# Editing an antibody against a glutaredoxin

A tyrosine sits directly ahead of the Cys-Pro-Phe-Cys motif in this target, a eukaryotic glutaredoxin. The binder is an antibody Fv, numbered sequentially along each chain. All structures and changes in binding here come from computation, not experiment.

Target: MALLKAKEIVDSNAVVVFSKSYCPFCSKVKKLLAELGASFRAVELDVEGDGSEIQAALAEWTGQRTVPNVFIGGKHIGGCDATTGIHKEGKLVPLLTEAGAVA

Starting design: VH: EVQLVESGGALVQPGRSLRLSCAASGFTFSDNFIHWVRQAPGKGLEWVSGISDDGGDKGYADSVKGRFTISRDNAKNSLYLQVNSLRAEDTALYYCVKVNADEDPDSGEFFNFDYWGQGTLVTVSS VL: DIVMTQFPLSLPVTPGEPASISCRSSQSLLQDNGASPLDWYLQKPGQSPQLLIYLASNRASGVPDRFSGSGSGTDFTLKISRVEAEDVGVYYCMQVDLHITFGQGTRLEIK

At the start, heavy-chain Phe33 and Phe111 pack against that tyrosine, the target's Tyr22, and its neighbor Pro24. Heavy-chain acids pair with the target's Lys28, Lys30 and Lys31.

## Trial 1: heavy-chain Lys58Leu + light-chain Asp97Gln + His99Ile

What does removing charge from CDR-H2 and CDR-L3 do?

Prediction: Binding is about the same, and the starting design stays. All three positions keep their backbone hydrogen bonds, to the target's Ser21, Lys20 and Tyr22 respectively. Position 97 loses its Arg65 salt bridge and Gln55 hydrogen bond, and position 99 stops packing against Asp46. These losses may be cheap, or offset within the combination.

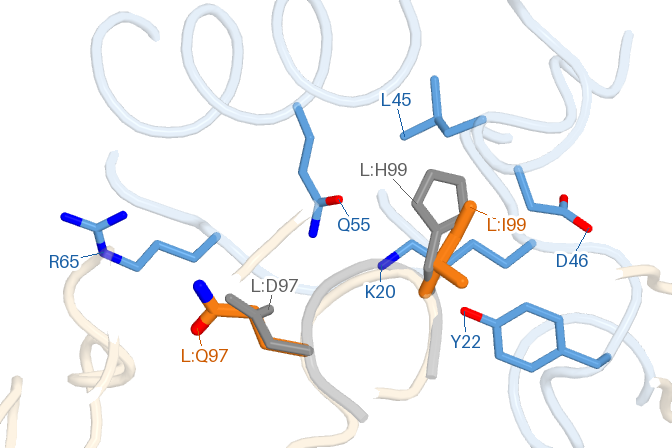
Light-chain Asp97Gln + His99Ile near the target's Lys20, Tyr22, Asp46 and Arg65, with old side chains gray, new ones orange and target residues blue. Here and below, any dashes link polar atoms that lie close in one sampled model; the description keeps to bonds found in a majority of the models.

## Trial 2: heavy-chain Glu109Leu

How does a hydrophobic side chain fare at this CDR-H3 position?

Prediction: The variant is a poorer predicted binder and is dropped. Glutamate lies near the target's like-charged Asp81, but packs against Phe25 and Cys80 and hydrogen-bonds to the backbone of Cys80 and Asp81. Leucine, unable to make such bonds, only grazes Val67. Heavy-chain Glu103 also loses its Lys28 salt bridge.

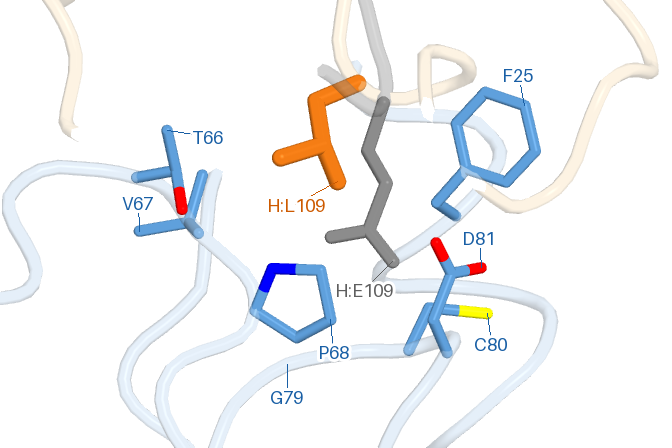
Heavy-chain Glu109Leu with the target's Phe25, Val67, Cys80 and Asp81.

## Trial 3: heavy-chain Asp102Asn + Glu109Pro + Phe111Asp

What follows from a broader rewrite of CDR-H3?

Prediction: This is a far poorer predicted binder, with no reliable placement on the target, and it is discarded. Asp102 has no steady contact to lose. Proline, though, removes Glu109's carboxylate, and aspartate replaces a ring that rests on the target's Tyr22 and Pro24. Either could be responsible.

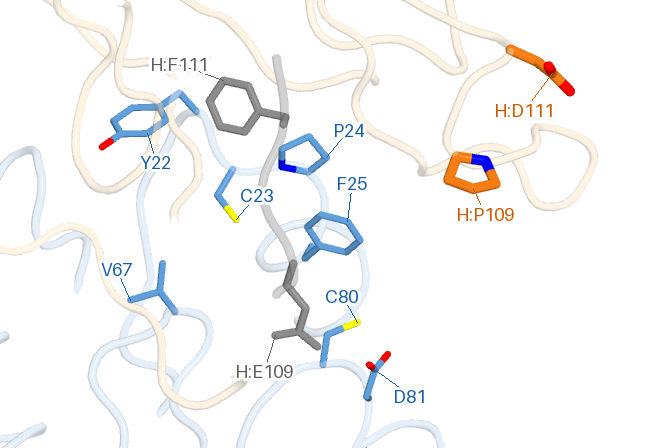
Heavy-chain Glu109Pro + Phe111Asp laid onto the earlier pose, near the target's Tyr22, Pro24 and Cys80.

## Trial 4: light-chain Val96Tyr

What does an aromatic ring do in CDR-L3?

Prediction: It makes a better predicted binder, now the best design so far. Valine has no steady target contact, whereas tyrosine makes a hydrogen bond involving backbone with the target's Tyr22. Nearby, light-chain Asp97 gains a salt bridge to Lys20, and His99 a bond to Asp46's backbone. The loop may be seated better, although some heavy-chain contacts disappear.

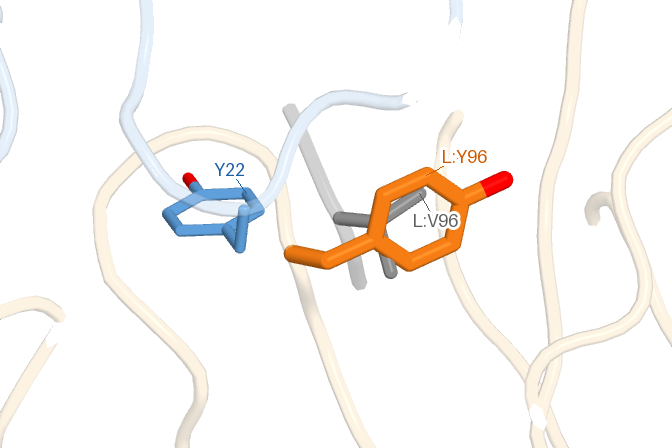
Light-chain Val96Tyr beside the target's Tyr22.

## Trial 5: light-chain Asp97Arg

What happens when this CDR-L3 charge is reversed?

Prediction: A far poorer predicted binder results, its pose uncertain, and Asp97 stays. The aspartate bridges to the target's Lys20 and Arg65 and hydrogen-bonds to Gln55. Since neutral glutamine is tolerated in trial 1's combination, the likely trouble is adding a bulky positive group among positive neighbors.

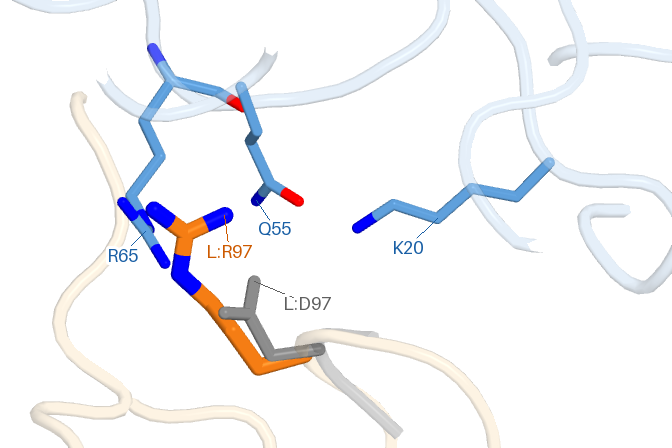
Light-chain Asp97Arg laid onto the earlier pose, with the target's Lys20, Gln55 and Arg65.

## Trial 6: light-chain His99Arg

And arginine a little further along the loop?

Prediction: Binding is essentially unchanged, so histidine stays. Both residues make a backbone hydrogen bond with the target's Tyr22, bond to Asp46's backbone and pack against Asp46. Despite the nearby acid, arginine forms no salt bridge.

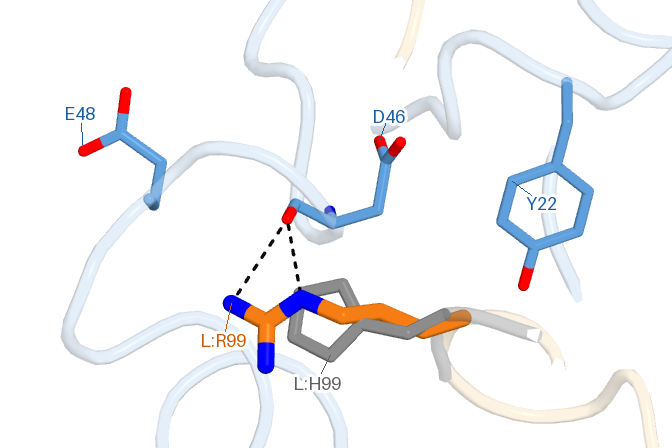
Light-chain His99Arg near the target's Tyr22, Asp46 and Glu48.

## Trial 7: heavy-chain Phe110Leu + light-chain Gln31Asn + Ile100Leu

How do conservative swaps across CDR-H3, CDR-L1 and CDR-L3 add up?

Prediction: Together they give a better predicted binder, and all are carried forward. Leu110 packs against the target's Phe25, which phenylalanine only brushes. Asn31 trades packing on Thr66 for a backbone hydrogen bond with Arg65, and Leu100 keeps the Tyr22 contact. Heavy-chain Glu109 leaves Phe25 for Thr66, bridging to Lys20 and bonding to Val67's backbone. No single edit can be credited.

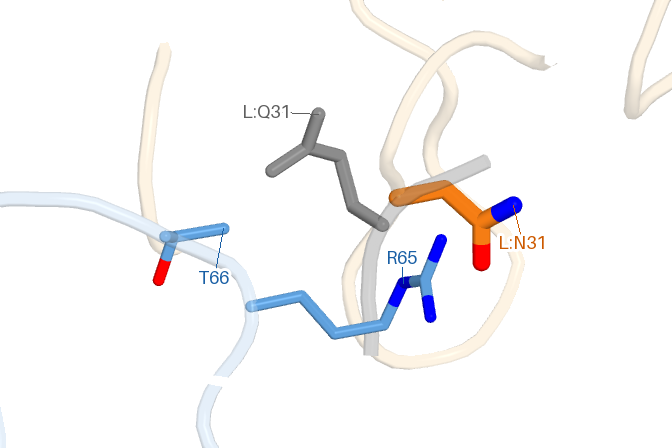
Light-chain Gln31Asn beside the target's Arg65 and Thr66.

## Trial 8: light-chain Leu98Val

What does a smaller hydrophobic residue do in CDR-L3?

Prediction: The design becomes a far poorer predicted binder, without a dependable pose, and leucine is retained. Leu98 nestles against the target's Leu45, Asp46 and Ser52. Valine is shorter and branches nearer the backbone, so it probably cannot fill the same space.

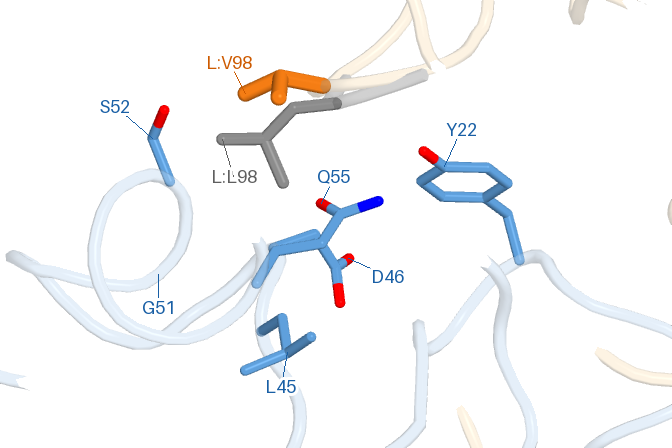
Light-chain Leu98Val laid onto the earlier pose, near the target's Leu45, Asp46 and Ser52.

## Trial 9: heavy-chain Asp106Tyr + light-chain Asn31Val + Leu98Ser

What about serine there, alongside edits in CDR-H3 and CDR-L1?

Prediction: This too is a far poorer predicted binder with an unresolved pose, and it is set aside. Beforehand, Asp106 hardly touches the target's Asp81, and Asn31 has its backbone bond with Arg65. Given the valine result, shortening Leu98 is the leading suspect, though it is not isolated here.

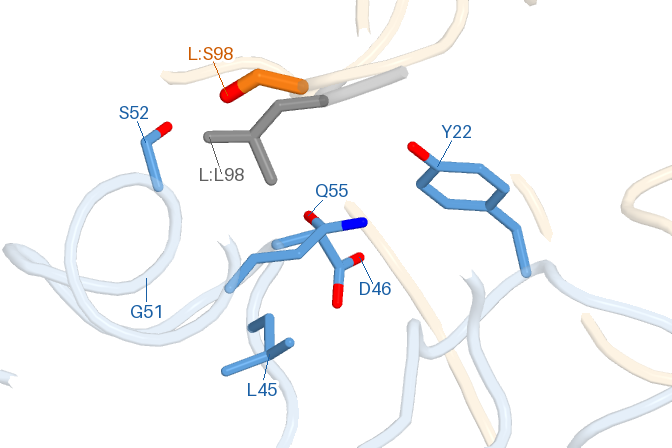
Light-chain Leu98Ser with the target's Leu45, Asp46 and Ser52.

## Trial 10: heavy-chain Asp57Ser + Asp104Ser + light-chain Leu30Val

How does trimming side chains in CDR-H2, CDR-H3 and CDR-L1 play out?

Prediction: The trimmed design is a far poorer predicted binder and is not kept. Ser57 still touches the target's Ser21 and avoids repulsion from Glu44, but forfeits the Lys30 salt bridge. Position 104 skims Phe25 either way. Val30 keeps Arg65 but loses Gln55, and light-chain Leu98 lifts off Leu45 and Asp46. Several losses may be adding up.

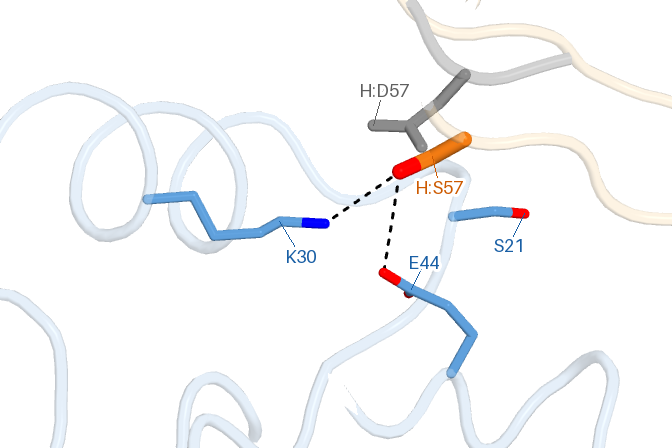
Heavy-chain Asp57Ser near the target's Ser21, Lys30 and Glu44.

## Trial 11: heavy-chain Glu109Asp

What if this CDR-H3 acid is one carbon shorter?

Prediction: It yields a far poorer predicted binder, so glutamate remains. Aspartate loses the salt bridge to the target's Lys20 and the bond to Val67's backbone, leaving only glancing contacts. Heavy-chain Leu110 also leaves Phe25. With the leucine result, this suggests the position needs both a carboxylate and reach.

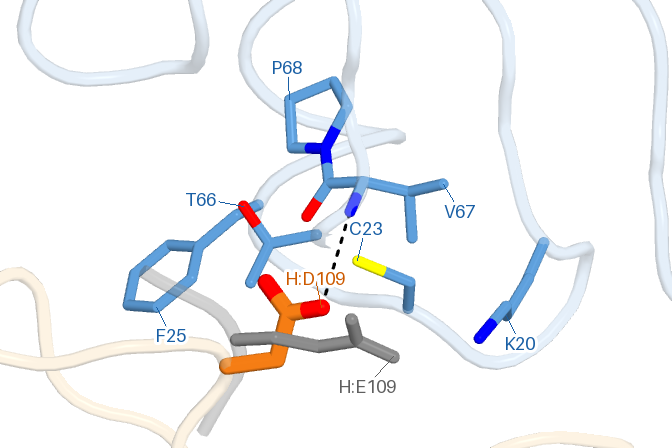
Heavy-chain Glu109Asp with the target's Lys20, Phe25, Thr66 and Val67.

## Trial 12: light-chain Asp32Glu

What if a CDR-L1 acid is one carbon longer?

Prediction: The result is a better predicted binder and becomes the best design so far. Aspartate merely packs against the target's Thr66. Glutamate also packs against Gln64 and hydrogen-bonds to Thr66's side chain and the backbone of Arg65 and Thr66. The extra length apparently brings the carboxylate within reach of this loop's donors.

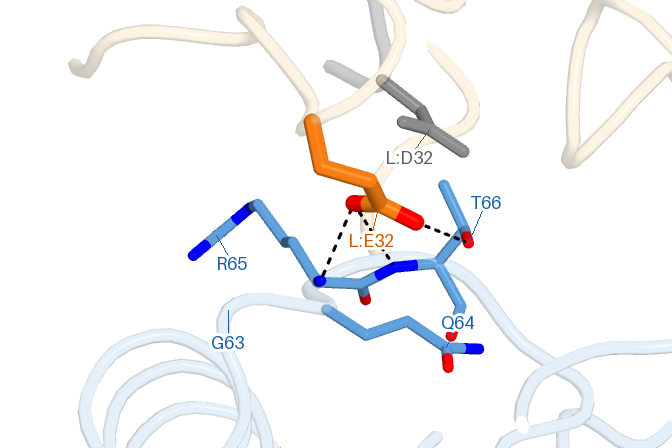
Light-chain Asp32Glu beside the target's Gln64, Arg65 and Thr66.

## Trial 13: light-chain His99Lys

How does lysine compare with histidine in CDR-L3?

Prediction: The two are about level, and histidine is kept. Lysine loses the bond to the backbone of the target's Asp46, but still packs there and retains the Tyr22 backbone bond. That bond survives every substitution tried here, which may explain the tolerance.

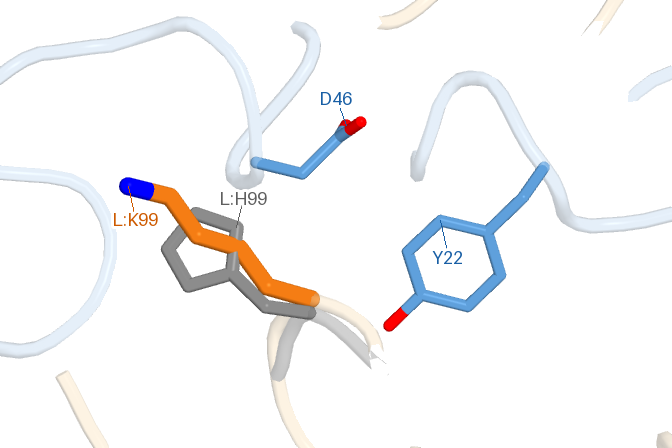
Light-chain His99Lys near the target's Tyr22 and Asp46.

## Trial 14: heavy-chain Asp104Glu + Pro105Leu + light-chain Leu100Phe

What do larger residues in CDR-H3 and CDR-L3 bring?

Prediction: They make a far poorer predicted binder and are dropped. Positions 104 and 105 lose faint contacts with the target's Phe25 and Asp81, and heavy-chain Glu103 stops packing on Phe25. Phe100 still meets Tyr22, but light-chain Tyr96 loses its bond there. Crowding or a loosened CDR-H3 could contribute; the contacts alone hardly explain so large a fall.

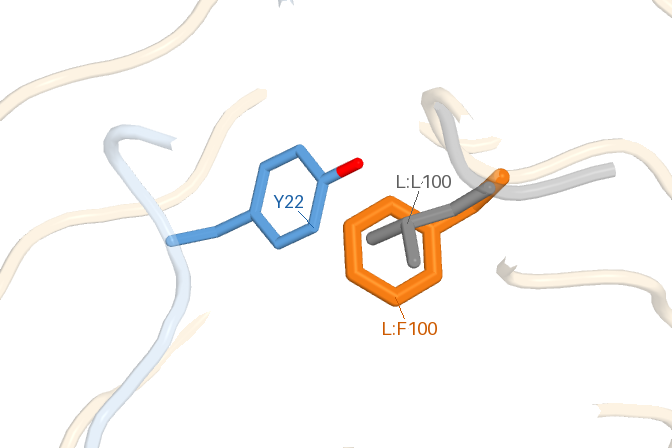
Light-chain Leu100Phe beside the target's Tyr22.

## Trial 15: light-chain Glu32Asp + Ala35Lys + His99Arg

What happens when aspartate returns to CDR-L1 along with added positive charge?

Prediction: The combination is a poorer predicted binder and is not adopted. Asp32 only packs against the target's Gln64, losing glutamate's hydrogen bonds. Position 35 has no steady contact before or after, and Arg99 keeps histidine's bonds. Trials 6 and 12 point to the shorter acid as the probable cause.

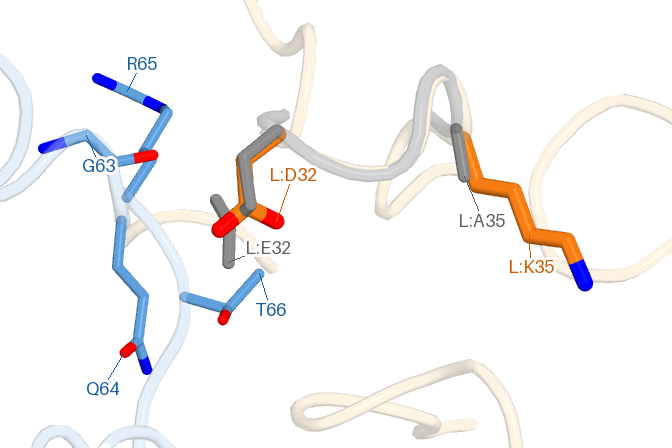
Light-chain Glu32Asp + Ala35Lys near the target's Gln64, Arg65 and Thr66.

## The resulting design

The best design overall comes from trial 12 and carries heavy-chain Phe110Leu + light-chain Gln31Asn + Asp32Glu + Val96Tyr + Ile100Leu. It is a far better predicted binder than the start, with a confidently modelled interface.

Final design: VH: EVQLVESGGALVQPGRSLRLSCAASGFTFSDNFIHWVRQAPGKGLEWVSGISDDGGDKGYADSVKGRFTISRDNAKNSLYLQVNSLRAEDTALYYCVKVNADEDPDSGELFNFDYWGQGTLVTVSS VL: DIVMTQFPLSLPVTPGEPASISCRSSQSLLNENGASPLDWYLQKPGQSPQLLIYLASNRASGVPDRFSGSGSGTDFTLKISRVEAEDVGVYYCMQYDLHLTFGQGTRLEIK

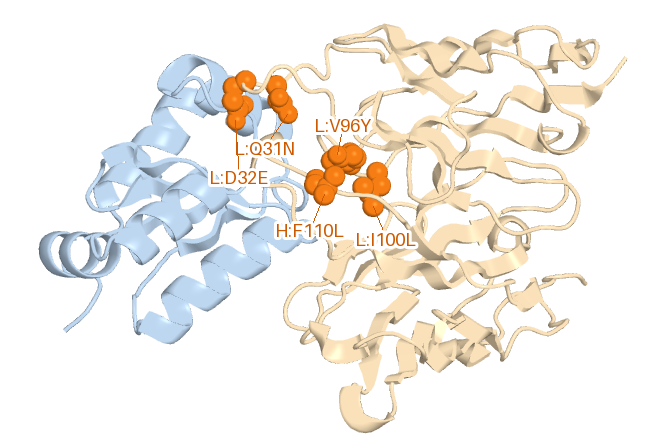
The final complex, with the target pale blue, the binder pale orange and side chains that differ from the start as orange spheres.

## What this target wants

The predictions favor surrounding the target's Tyr22 with aromatic and aliphatic residues: heavy-chain Phe33 and Phe111 and light-chain Tyr96 and Leu100, though only Tyr96 is tested alone. Light-chain position 98 prefers leucine's full length against Leu45, Asp46 and Ser52, while position 99 is permissive.

They also favor acids with enough reach: glutamate at heavy-chain 109 for the target's Lys20 and Val67, and at light-chain 32 for the Gln64–Thr66 loop. Heavy-chain Asp53, Asp57 and Glu103 pair with the target's lysines, although their individual worth is untested. The changes to avoid, on these predictions, are shortening light-chain Leu98, shortening heavy-chain Glu109 or light-chain Glu32, and putting a positive charge at light-chain 97, beside the target's Lys20 and Arg65.